# Editing an antibody Fv against a DUF6471 protein

The target was a DUF6471 domain-containing protein from Phyllobacteriaceae: MATRKDNPVNVEYETRAKNLLKGELKRKGVTYAQLAEKLAAMDIHETERNLNNKISRGGFSAAFLLQCLNAIGSENLHLR

The starting binder was an antibody Fv: VH: DVQLQESGPGLVKPSQSLSLTCTVTGYSITSVLLQNWIRQFPGNELEWMGYIFFSGRTSYNPSLKSRISITRDTSKNQFFLQLNPVTTEDTATYYCARLNLEDLGFDYWGQGTLVTVSA VL: DIKMTQSPSLMSASPGEKVTMTCSASSSILSSYWYQQKPRSSPKPWIYLTSNLASGVPARFSGSGSGTSYSLTISSMEAEDAATYYCQQTKSSPKTFGAGTKLEIK

Folding the sequences together gives this model.
Amino acid sequence: MATRKDNPVNVEYETRAKNLLKGELKRKGVTYAQLAEKLAAMDIHETERNLNNKISRGGFSAAFLLQCLNAIGSENLHLR
Amino acid sequence: DVQLQESGPGLVKPSQSLSLTCTVTGYSITSVLLQNWIRQFPGNELEWMGYIFFSGRTSYNPSLKSRISITRDTSKNQFFLQLNPVTTEDTATYYCARLNLEDLGFDYWGQGTLVTVSA
Amino acid sequence: DIKMTQSPSLMSASPGEKVTMTCSASSSILSSYWYQQKPRSSPKPWIYLTSNLASGVPARFSGSGSGTSYSLTISSMEAEDAATYYCQQTKSSPKTFGAGTKLEIK
């Protein structure tokens, strides 16, 4: 029996979350270095390397997603 | 027209409380922006004091953390500084300033208000 | 706290001269921010994200740097550029400013 992290459906949704956030970063023209600086202005301290790792896995929390969207000025998120 | 304007008493006695108001026009303080207090001492040194975020979350300079409070009234589009207790070393020009997350700089500043702390 | 050290504290330049002032951070930052202040006025945003000019800033200004070392350059000094310039960082809490470089016209 697969754990929650080993479930193929969980991996699928992690990939969707990754692509959704990376897509929004690309649409706003924000690099990981710039995202780190925007988050730091909000007292959220992440290195560019850690951001890359966390975003690439797609297993980030909803709170982290909201922090990133706020930092880049995204007010709407389209799931389809 | 974005404008921030400071108001409050220009003279405060040592050991009392300093209270200032920033009145904001041209945007809502509930927007995704940081509303800051910054002061400039007589020697021209600038010190960031803290901010209040659109959510009401605050962040303070550790040098002031036991003495500073930043609050807001969203219905009046105002945010406030309280510094208690004050000493003569708190004599400075106090600015409210906005930091936006696109430019990451303080893009609008009030005109400043001089507060003198004197017996 | 990240200390921002500006150099020189005071400088003079004649019209047309190239001016360069520096800002050094006590540890690596992501970008520098610069403000121009004239007497009896509040600071004005001047340069953001190291190299971008704020609205209304003349093209003779430029900013550069990375890591711990940043600079503001005026390619050709004009009388209106006489002011005090402050650098600032926002990577680390508390946000901190340099002590300023006062630039005078000669």

Binder residues are marked HC (heavy chain) or LC (light chain), and unmarked residues belong to the target. Numbering is sequential along each chain and follows no antibody scheme.

The site included a helical stretch bearing Glu37, Lys38, Ala41 and Met42, the following loop with Asp43 and His45, and a second helical patch at Asn70 and Ala71. It thus mixed charged groups with nonpolar surface.

All structures and changes in binding were computed, not measured. Each candidate was built from and compared with the reference, the best design so far.

## 1. LC Leu30Pro + LC Tyr33Leu

In CDR-L1, LC Leu30 rested against Glu37, and LC Tyr33 hydrogen-bonded to it. The interface after these edits was predicted to be about as stable as before, so the reference stayed.

The proline still met Glu37, but LC Leu33 made no lasting contact, and HC Leu101 lost Ala71. The tyrosine's hydrogen bond therefore seemed dispensable.

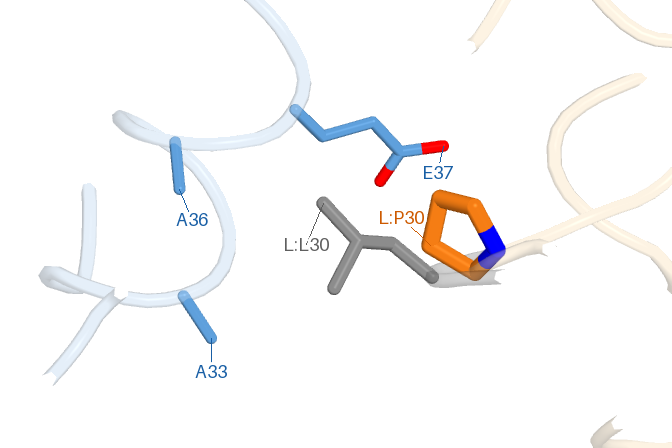
LC Leu30Pro, with the old side chain gray, the new one orange, and target Ala33, Ala36 and Glu37 blue. Only one of the repeated predictions is pictured each time, with dashes for its possible hydrogen bonds; only those that persist from model to model count as bonds in the text.

## 2. HC Tyr51Gln + LC Thr90Tyr

HC Tyr51 in CDR-H2 lay against Asp43 and hydrogen-bonded to both it and the Met42 backbone. LC Thr90 in CDR-L3 only grazed Glu37, Ala40 and Ala41. With the edits applied, contact with the target was expected to weaken, and both were dropped.

The candidate could not be placed reliably on the target. Glutamine may have lacked the ring's reach, or the new tyrosine may have crowded the helix.

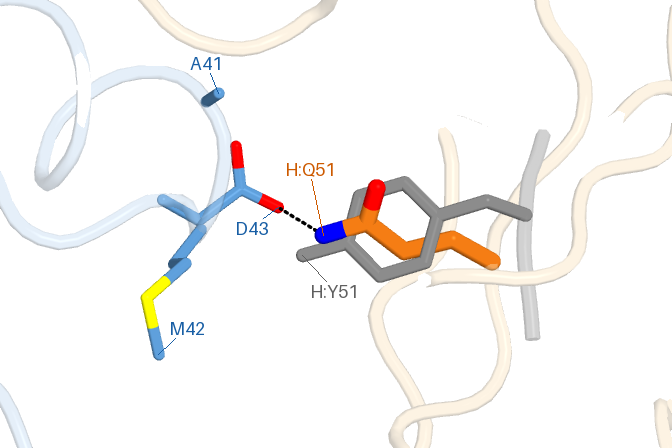
HC Tyr51Gln with target Ala41, Met42 and Asp43.

## 3. HC Arg57Val + LC Leu30His

HC Arg57 in CDR-H2 hydrogen-bonded to the Met42 backbone, while LC Leu30 touched Glu37. Predicted binding held roughly steady against the reference, and neither edit was kept.

Histidine preserved the Glu37 packing, whereas valine found no stable partner, suggesting that the arginine's backbone bond contributed little.

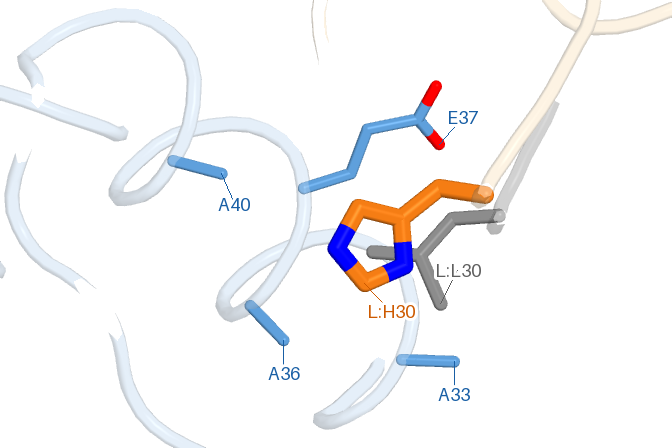
LC Leu30His with target Ala36, Glu37 and Ala40.

## 4. HC Arg57Gln + LC Thr90Asn

These edits replaced the same Met42-bonded arginine and the threonine that skimmed the helix. The modelled interface was about as stable as before, leaving the reference unchanged.

LC Asn90 settled against Ala41, but HC Gln57 held no contact and HC Leu101 lost Ala71. Small gains and losses may have cancelled.

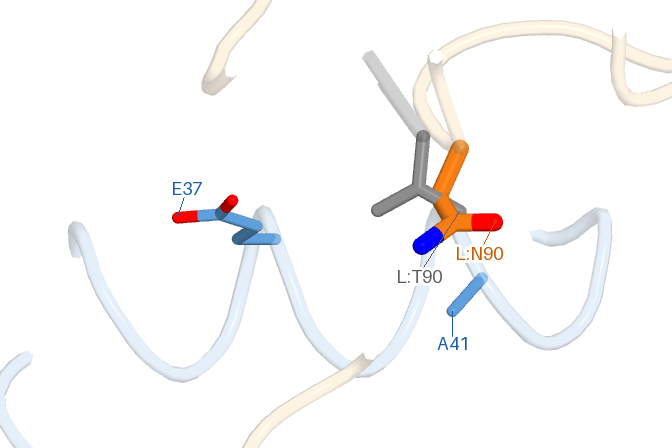
LC Thr90Asn with target Glu37 and Ala41.

## 5. HC Leu101Phe + LC Lys91Ser

HC Leu101 in CDR-H3 nestled against Met42 and Ala71, with its backbone hydrogen-bonded to Lys38. LC Lys91 in CDR-L3 brushed Ala40 and His45. With both edits applied, contact was expected to strengthen, and this candidate became the reference.

HC Phe101 kept the same partners, perhaps covering the nonpolar patch more fully with its ring. LC Ser91 gained a hydrogen bond to Glu37 as LC Ser31 lost one. Either edit could have supplied the benefit.

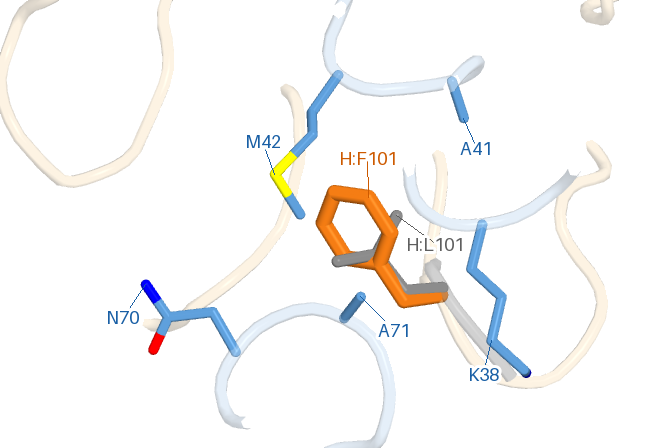
HC Leu101Phe with target Lys38, Met42 and Ala71.

## 6. HC Leu104Tyr + LC Leu30Ile

HC Leu104 in CDR-H3 lay across Glu37 and Lys38, and LC Leu30 now touched Ala36 as well as Glu37. Predicted binding deteriorated sharply against the reference, so the pair was discarded.

No dependable bound structure emerged. Leucine can fit against the carbon stems of charged side chains, and tyrosine was possibly too bulky there, although the isoleucine may have contributed.

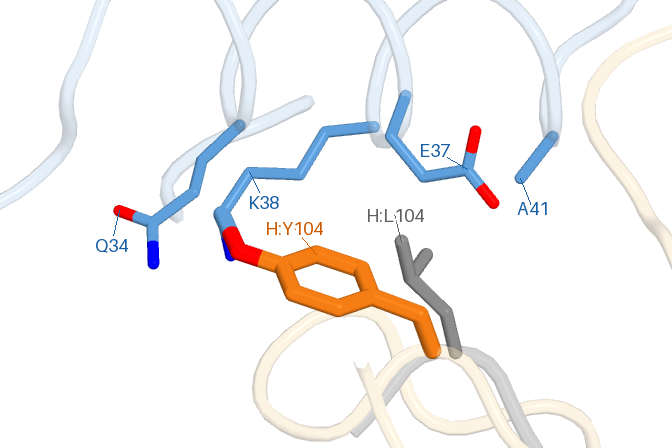
HC Leu104Tyr with target Glu37, Lys38 and Ala41.

## 7. LC Leu30Glu + LC Ser93Pro

LC Leu30 covered Ala36 and Glu37, while LC Ser93 in CDR-L3 hydrogen-bonded to Asp43. The edited interface was predicted to be less stable, and the reference stood.

The glutamate retained only Glu37, bringing like charges together. The proline leaned on His45 but had no donor for Asp43. Both effects plausibly carried a cost.

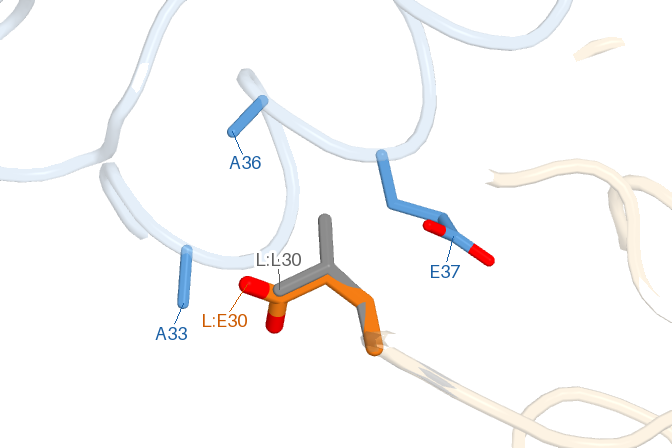
LC Leu30Glu with target Ala33, Ala36 and Glu37.

## 8. HC Tyr51Met + HC Leu99Ala

HC Tyr51 engaged Met42 and Asp43 through packing and hydrogen bonds, while HC Leu99 in CDR-H3 scarcely reached Ala41. With these edits, contact was expected to weaken greatly, and neither was retained.

The binding geometry was uncertain. Methionine cannot replace a hydroxyl's hydrogen bonds, and alanine may also have left CDR-H3 less well supported.

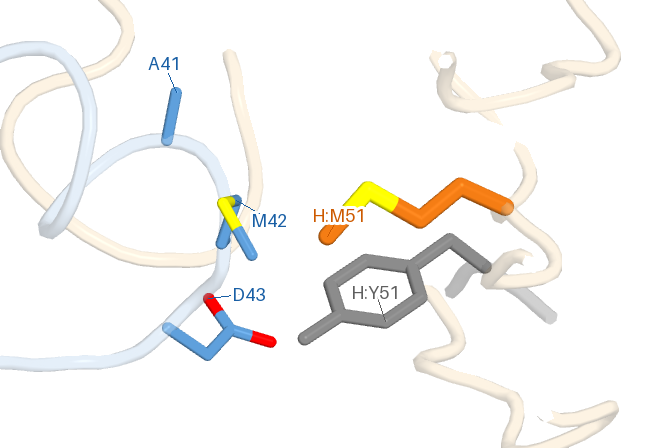
HC Tyr51Met with target Ala41, Met42 and Asp43.

## 9. LC Tyr33Thr + LC Ser93Gly

LC Tyr33 hydrogen-bonded to Glu37, and LC Ser93 to Asp43. Computed binding deteriorated relative to the reference, so the candidate was set aside.

Neither new residue held onto the target, and LC Leu30 lost Ala36. New bonds from LC Ser31 to Glu37 and packing of HC Phe101 against Ala41 apparently did not compensate.

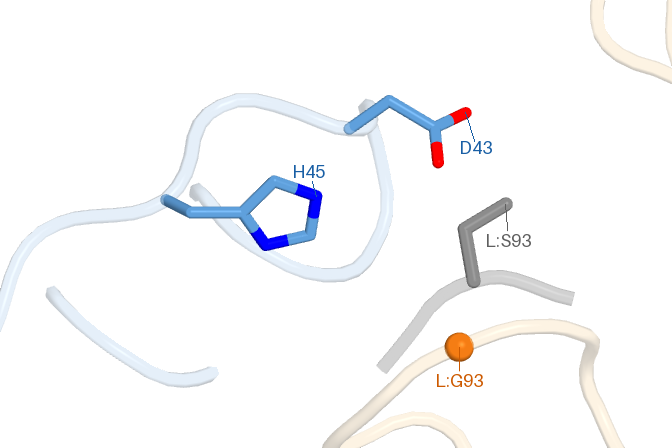
LC Ser93Gly with target Asp43 and His45.

## 10. HC Val32Leu + LC Leu30Phe

HC Val32 in CDR-H1 sat against Asn70, and LC Leu30 against Ala36 and Glu37. The interface afterwards was predicted to be about equally stable, and the edits were not adopted.

Both larger residues reached further, HC Leu32 adding Gly73 and LC Phe30 adding Ala40. A Glu37 hydrogen bond passed from LC Ser91 to LC Ser31. The contacts did not explain why wider coverage brought no clear gain.

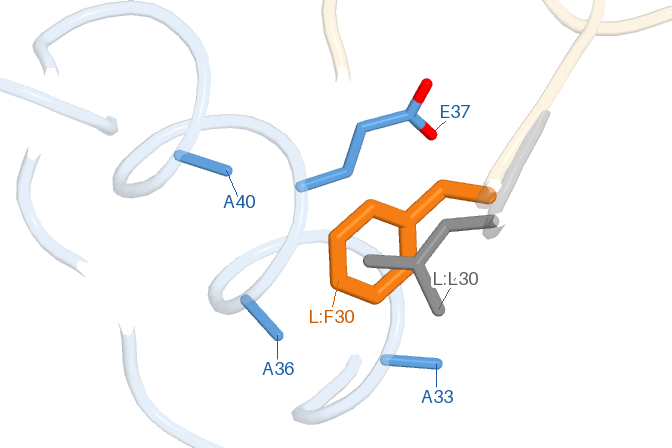
LC Leu30Phe with target Ala36, Glu37 and Ala40.

## 11. HC Ser59Phe + HC Phe101Leu + HC Leu104Val

HC Ser59 in CDR-H2 hydrogen-bonded to Asp43, HC Phe101 covered Met42 and Ala71, and HC Leu104 spanned Glu37 and Lys38. With all three edited, contact was expected to weaken, and the reference remained.

HC Phe59 merely brushed Asp43, HC Leu101 missed Ala71, and HC Arg57 lost its Met42 bond, although HC Val104 kept both partners. Lost hydrogen bonds and thinner packing probably shared the cost.

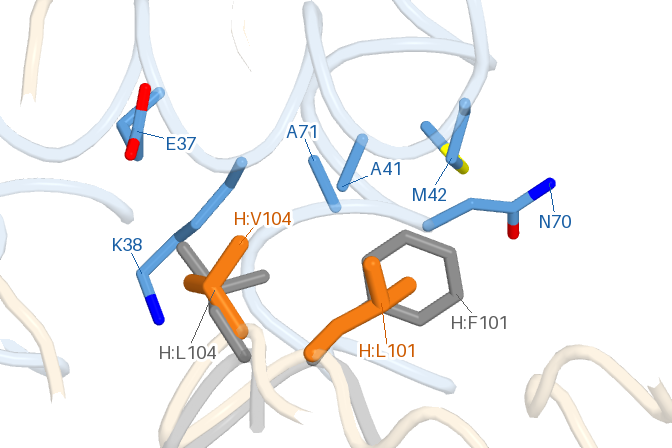
HC Phe101Leu + HC Leu104Val with target Glu37, Lys38, Met42 and Ala71.

## 12. HC Phe101Trp + LC Ser92Asp

HC Phe101 occupied the patch at Met42 and Ala71, while LC Ser92 in CDR-L3 lightly touched His45. Predicted binding fell below that of the reference, and both edits were rejected.

No trustworthy placement was found. Tryptophan may have outgrown the patch, or aspartate may have been unwelcome near an already acidic surface.

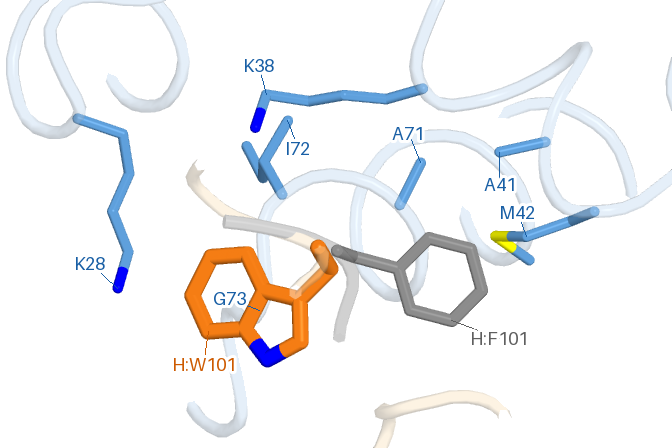
HC Phe101Trp with target Lys38, Met42 and Ala71.

## 13. LC Leu30Phe + LC Tyr33Phe

LC Leu30 rested on Ala36 and Glu37, and LC Tyr33 hydrogen-bonded to Glu37. The modelled interface after these edits was more stable, making this the new reference.

LC Phe30 extended to Ala40, LC Phe33 only grazed Glu37, and HC Phe101 gained Ala41. LC Ser31 replaced LC Ser91 in bonding Glu37, while LC Ser93 lost its Asp43 bond. Since LC Phe30 made the same contacts in candidate 10 without a clear gain, removing the tyrosine hydroxyl may have helped the loops settle.

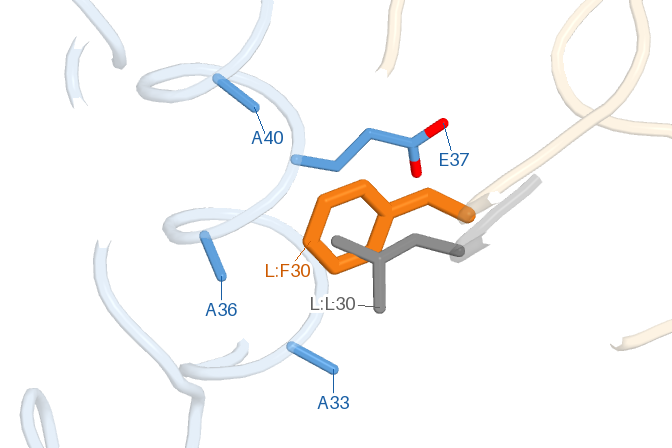
LC Leu30Phe with target Ala33, Ala36, Glu37 and Ala40.

## 14. HC Leu34Lys + HC Phe54Trp

HC Leu34 in CDR-H1 just reached Ala41, and HC Phe54 in CDR-H2 lay against Asn70. With these edits, contact was expected to weaken severely, and neither was carried forward.

The complex was too uncertain for contacts to be assigned. Burying lysine's charge near nonpolar Ala41 was one plausible cause, and tryptophan's bulk another.

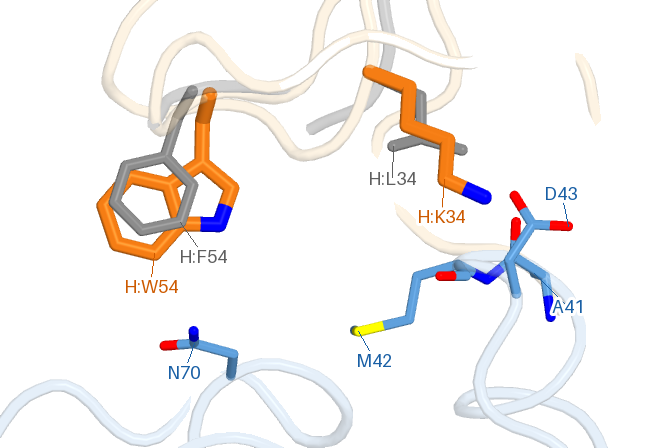
HC Leu34Lys + HC Phe54Trp laid onto the earlier design's pose, with target Ala41, Met42, Asp43 and Asn70.

## 15. HC Val32Leu + HC Ser55Phe + HC Glu102Asp

HC Val32 touched Asn70, HC Ser55 in CDR-H2 had no regular partner, and HC Glu102 in CDR-H3 now only skimmed Lys38. Predicted binding improved over the reference, and all three edits were kept.

HC Leu32 spread across Asn70, Gly73 and Glu75, while the other two gained no contacts. Elsewhere, HC Arg57 traded its Met42 bond for a salt bridge with Asp43, HC Phe53 added Asn70, and HC Phe101 shifted from Ala41 to Ala71. The leucine had brought no clear gain in candidate 10, so this wider rearrangement may have mattered.

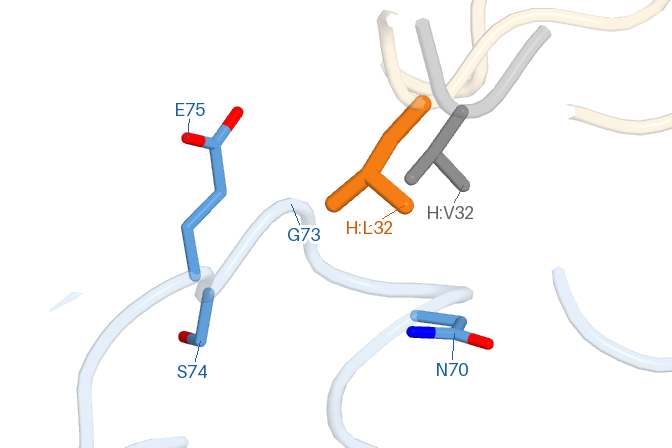
HC Val32Leu with target Asn70, Gly73 and Glu75.

## 16. HC Tyr51Val + HC Phe54Trp + LC Phe33Leu

HC Tyr51 bonded to Asp43 and the Met42 backbone, HC Phe54 met Asn70, and LC Phe33 brushed Glu37. The edited interface was predicted to be far less stable, so the reference stayed.

HC Trp54 added Met42, but HC Val51 and LC Leu33 made no lasting contact. Asp43 also lost its links to HC Arg57 and LC Ser93, the latter having re-formed in the reference, and HC Phe53 left Asn70. Removing the tyrosine plausibly unravelled the network around Asp43.

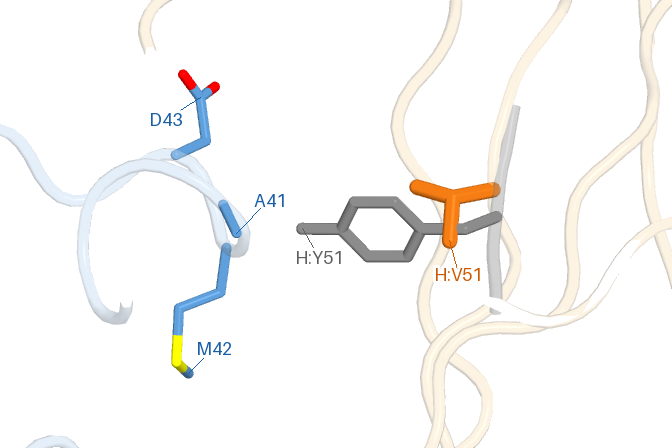
HC Tyr51Val with target Ala41, Met42 and Asp43.

## The resulting design

Candidate 15 was the best overall: VH: DVQLQESGPGLVKPSQSLSLTCTVTGYSITSLLLQNWIRQFPGNELEWMGYIFFFGRTSYNPSLKSRISITRDTSKNQFFLQLNPVTTEDTATYYCARLNFDDLGFDYWGQGTLVTVSA VL: DIKMTQSPSLMSASPGEKVTMTCSASSSIFSSFWYQQKPRSSPKPWIYLTSNLASGVPARFSGSGSGTSYSLTISSMEAEDAATYYCQQTSSSPKTFGAGTKLEIK

It carried HC Val32Leu + HC Ser55Phe + HC Leu101Phe + HC Glu102Asp + LC Leu30Phe + LC Tyr33Phe + LC Lys91Ser. Its predicted binding was far better than the starting design's, with moderate confidence in the modelled interface.

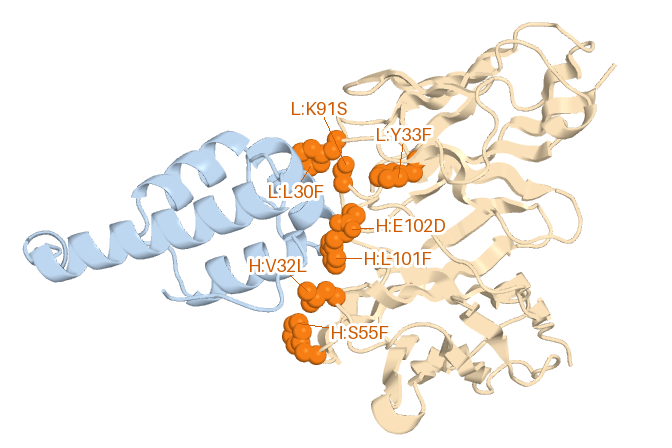
The final complex, with the target pale blue, the binder pale orange and side chains that differ from the start as orange spheres.

## What this target wants from a binder

Because edits always came in groups, single-position preferences remained inferences. Around Asp43, the predictions favored hydrogen-bond donors and a positive charge: HC Tyr51 above all, supported by HC Ser59, LC Ser93 and HC Arg57. LC Ser31 and LC Lys95 added bonds to Glu37 and the Ala41 backbone, respectively.

Elsewhere they favored well-sized nonpolar side chains: HC Phe101 on Met42 and Ala71, HC Leu104 along Glu37 and Lys38, and HC Leu32, HC Phe53 and HC Phe54 around Asn70. LC position 30 tolerated several shapes, with phenylalanine faring best when paired with LC Phe33.

They disfavored candidates that replaced HC Tyr51 or the serines bonding Asp43, added acids at LC positions 30 or 92, placed lysine at HC position 34, or introduced the bulkier HC Trp101 or HC Tyr104.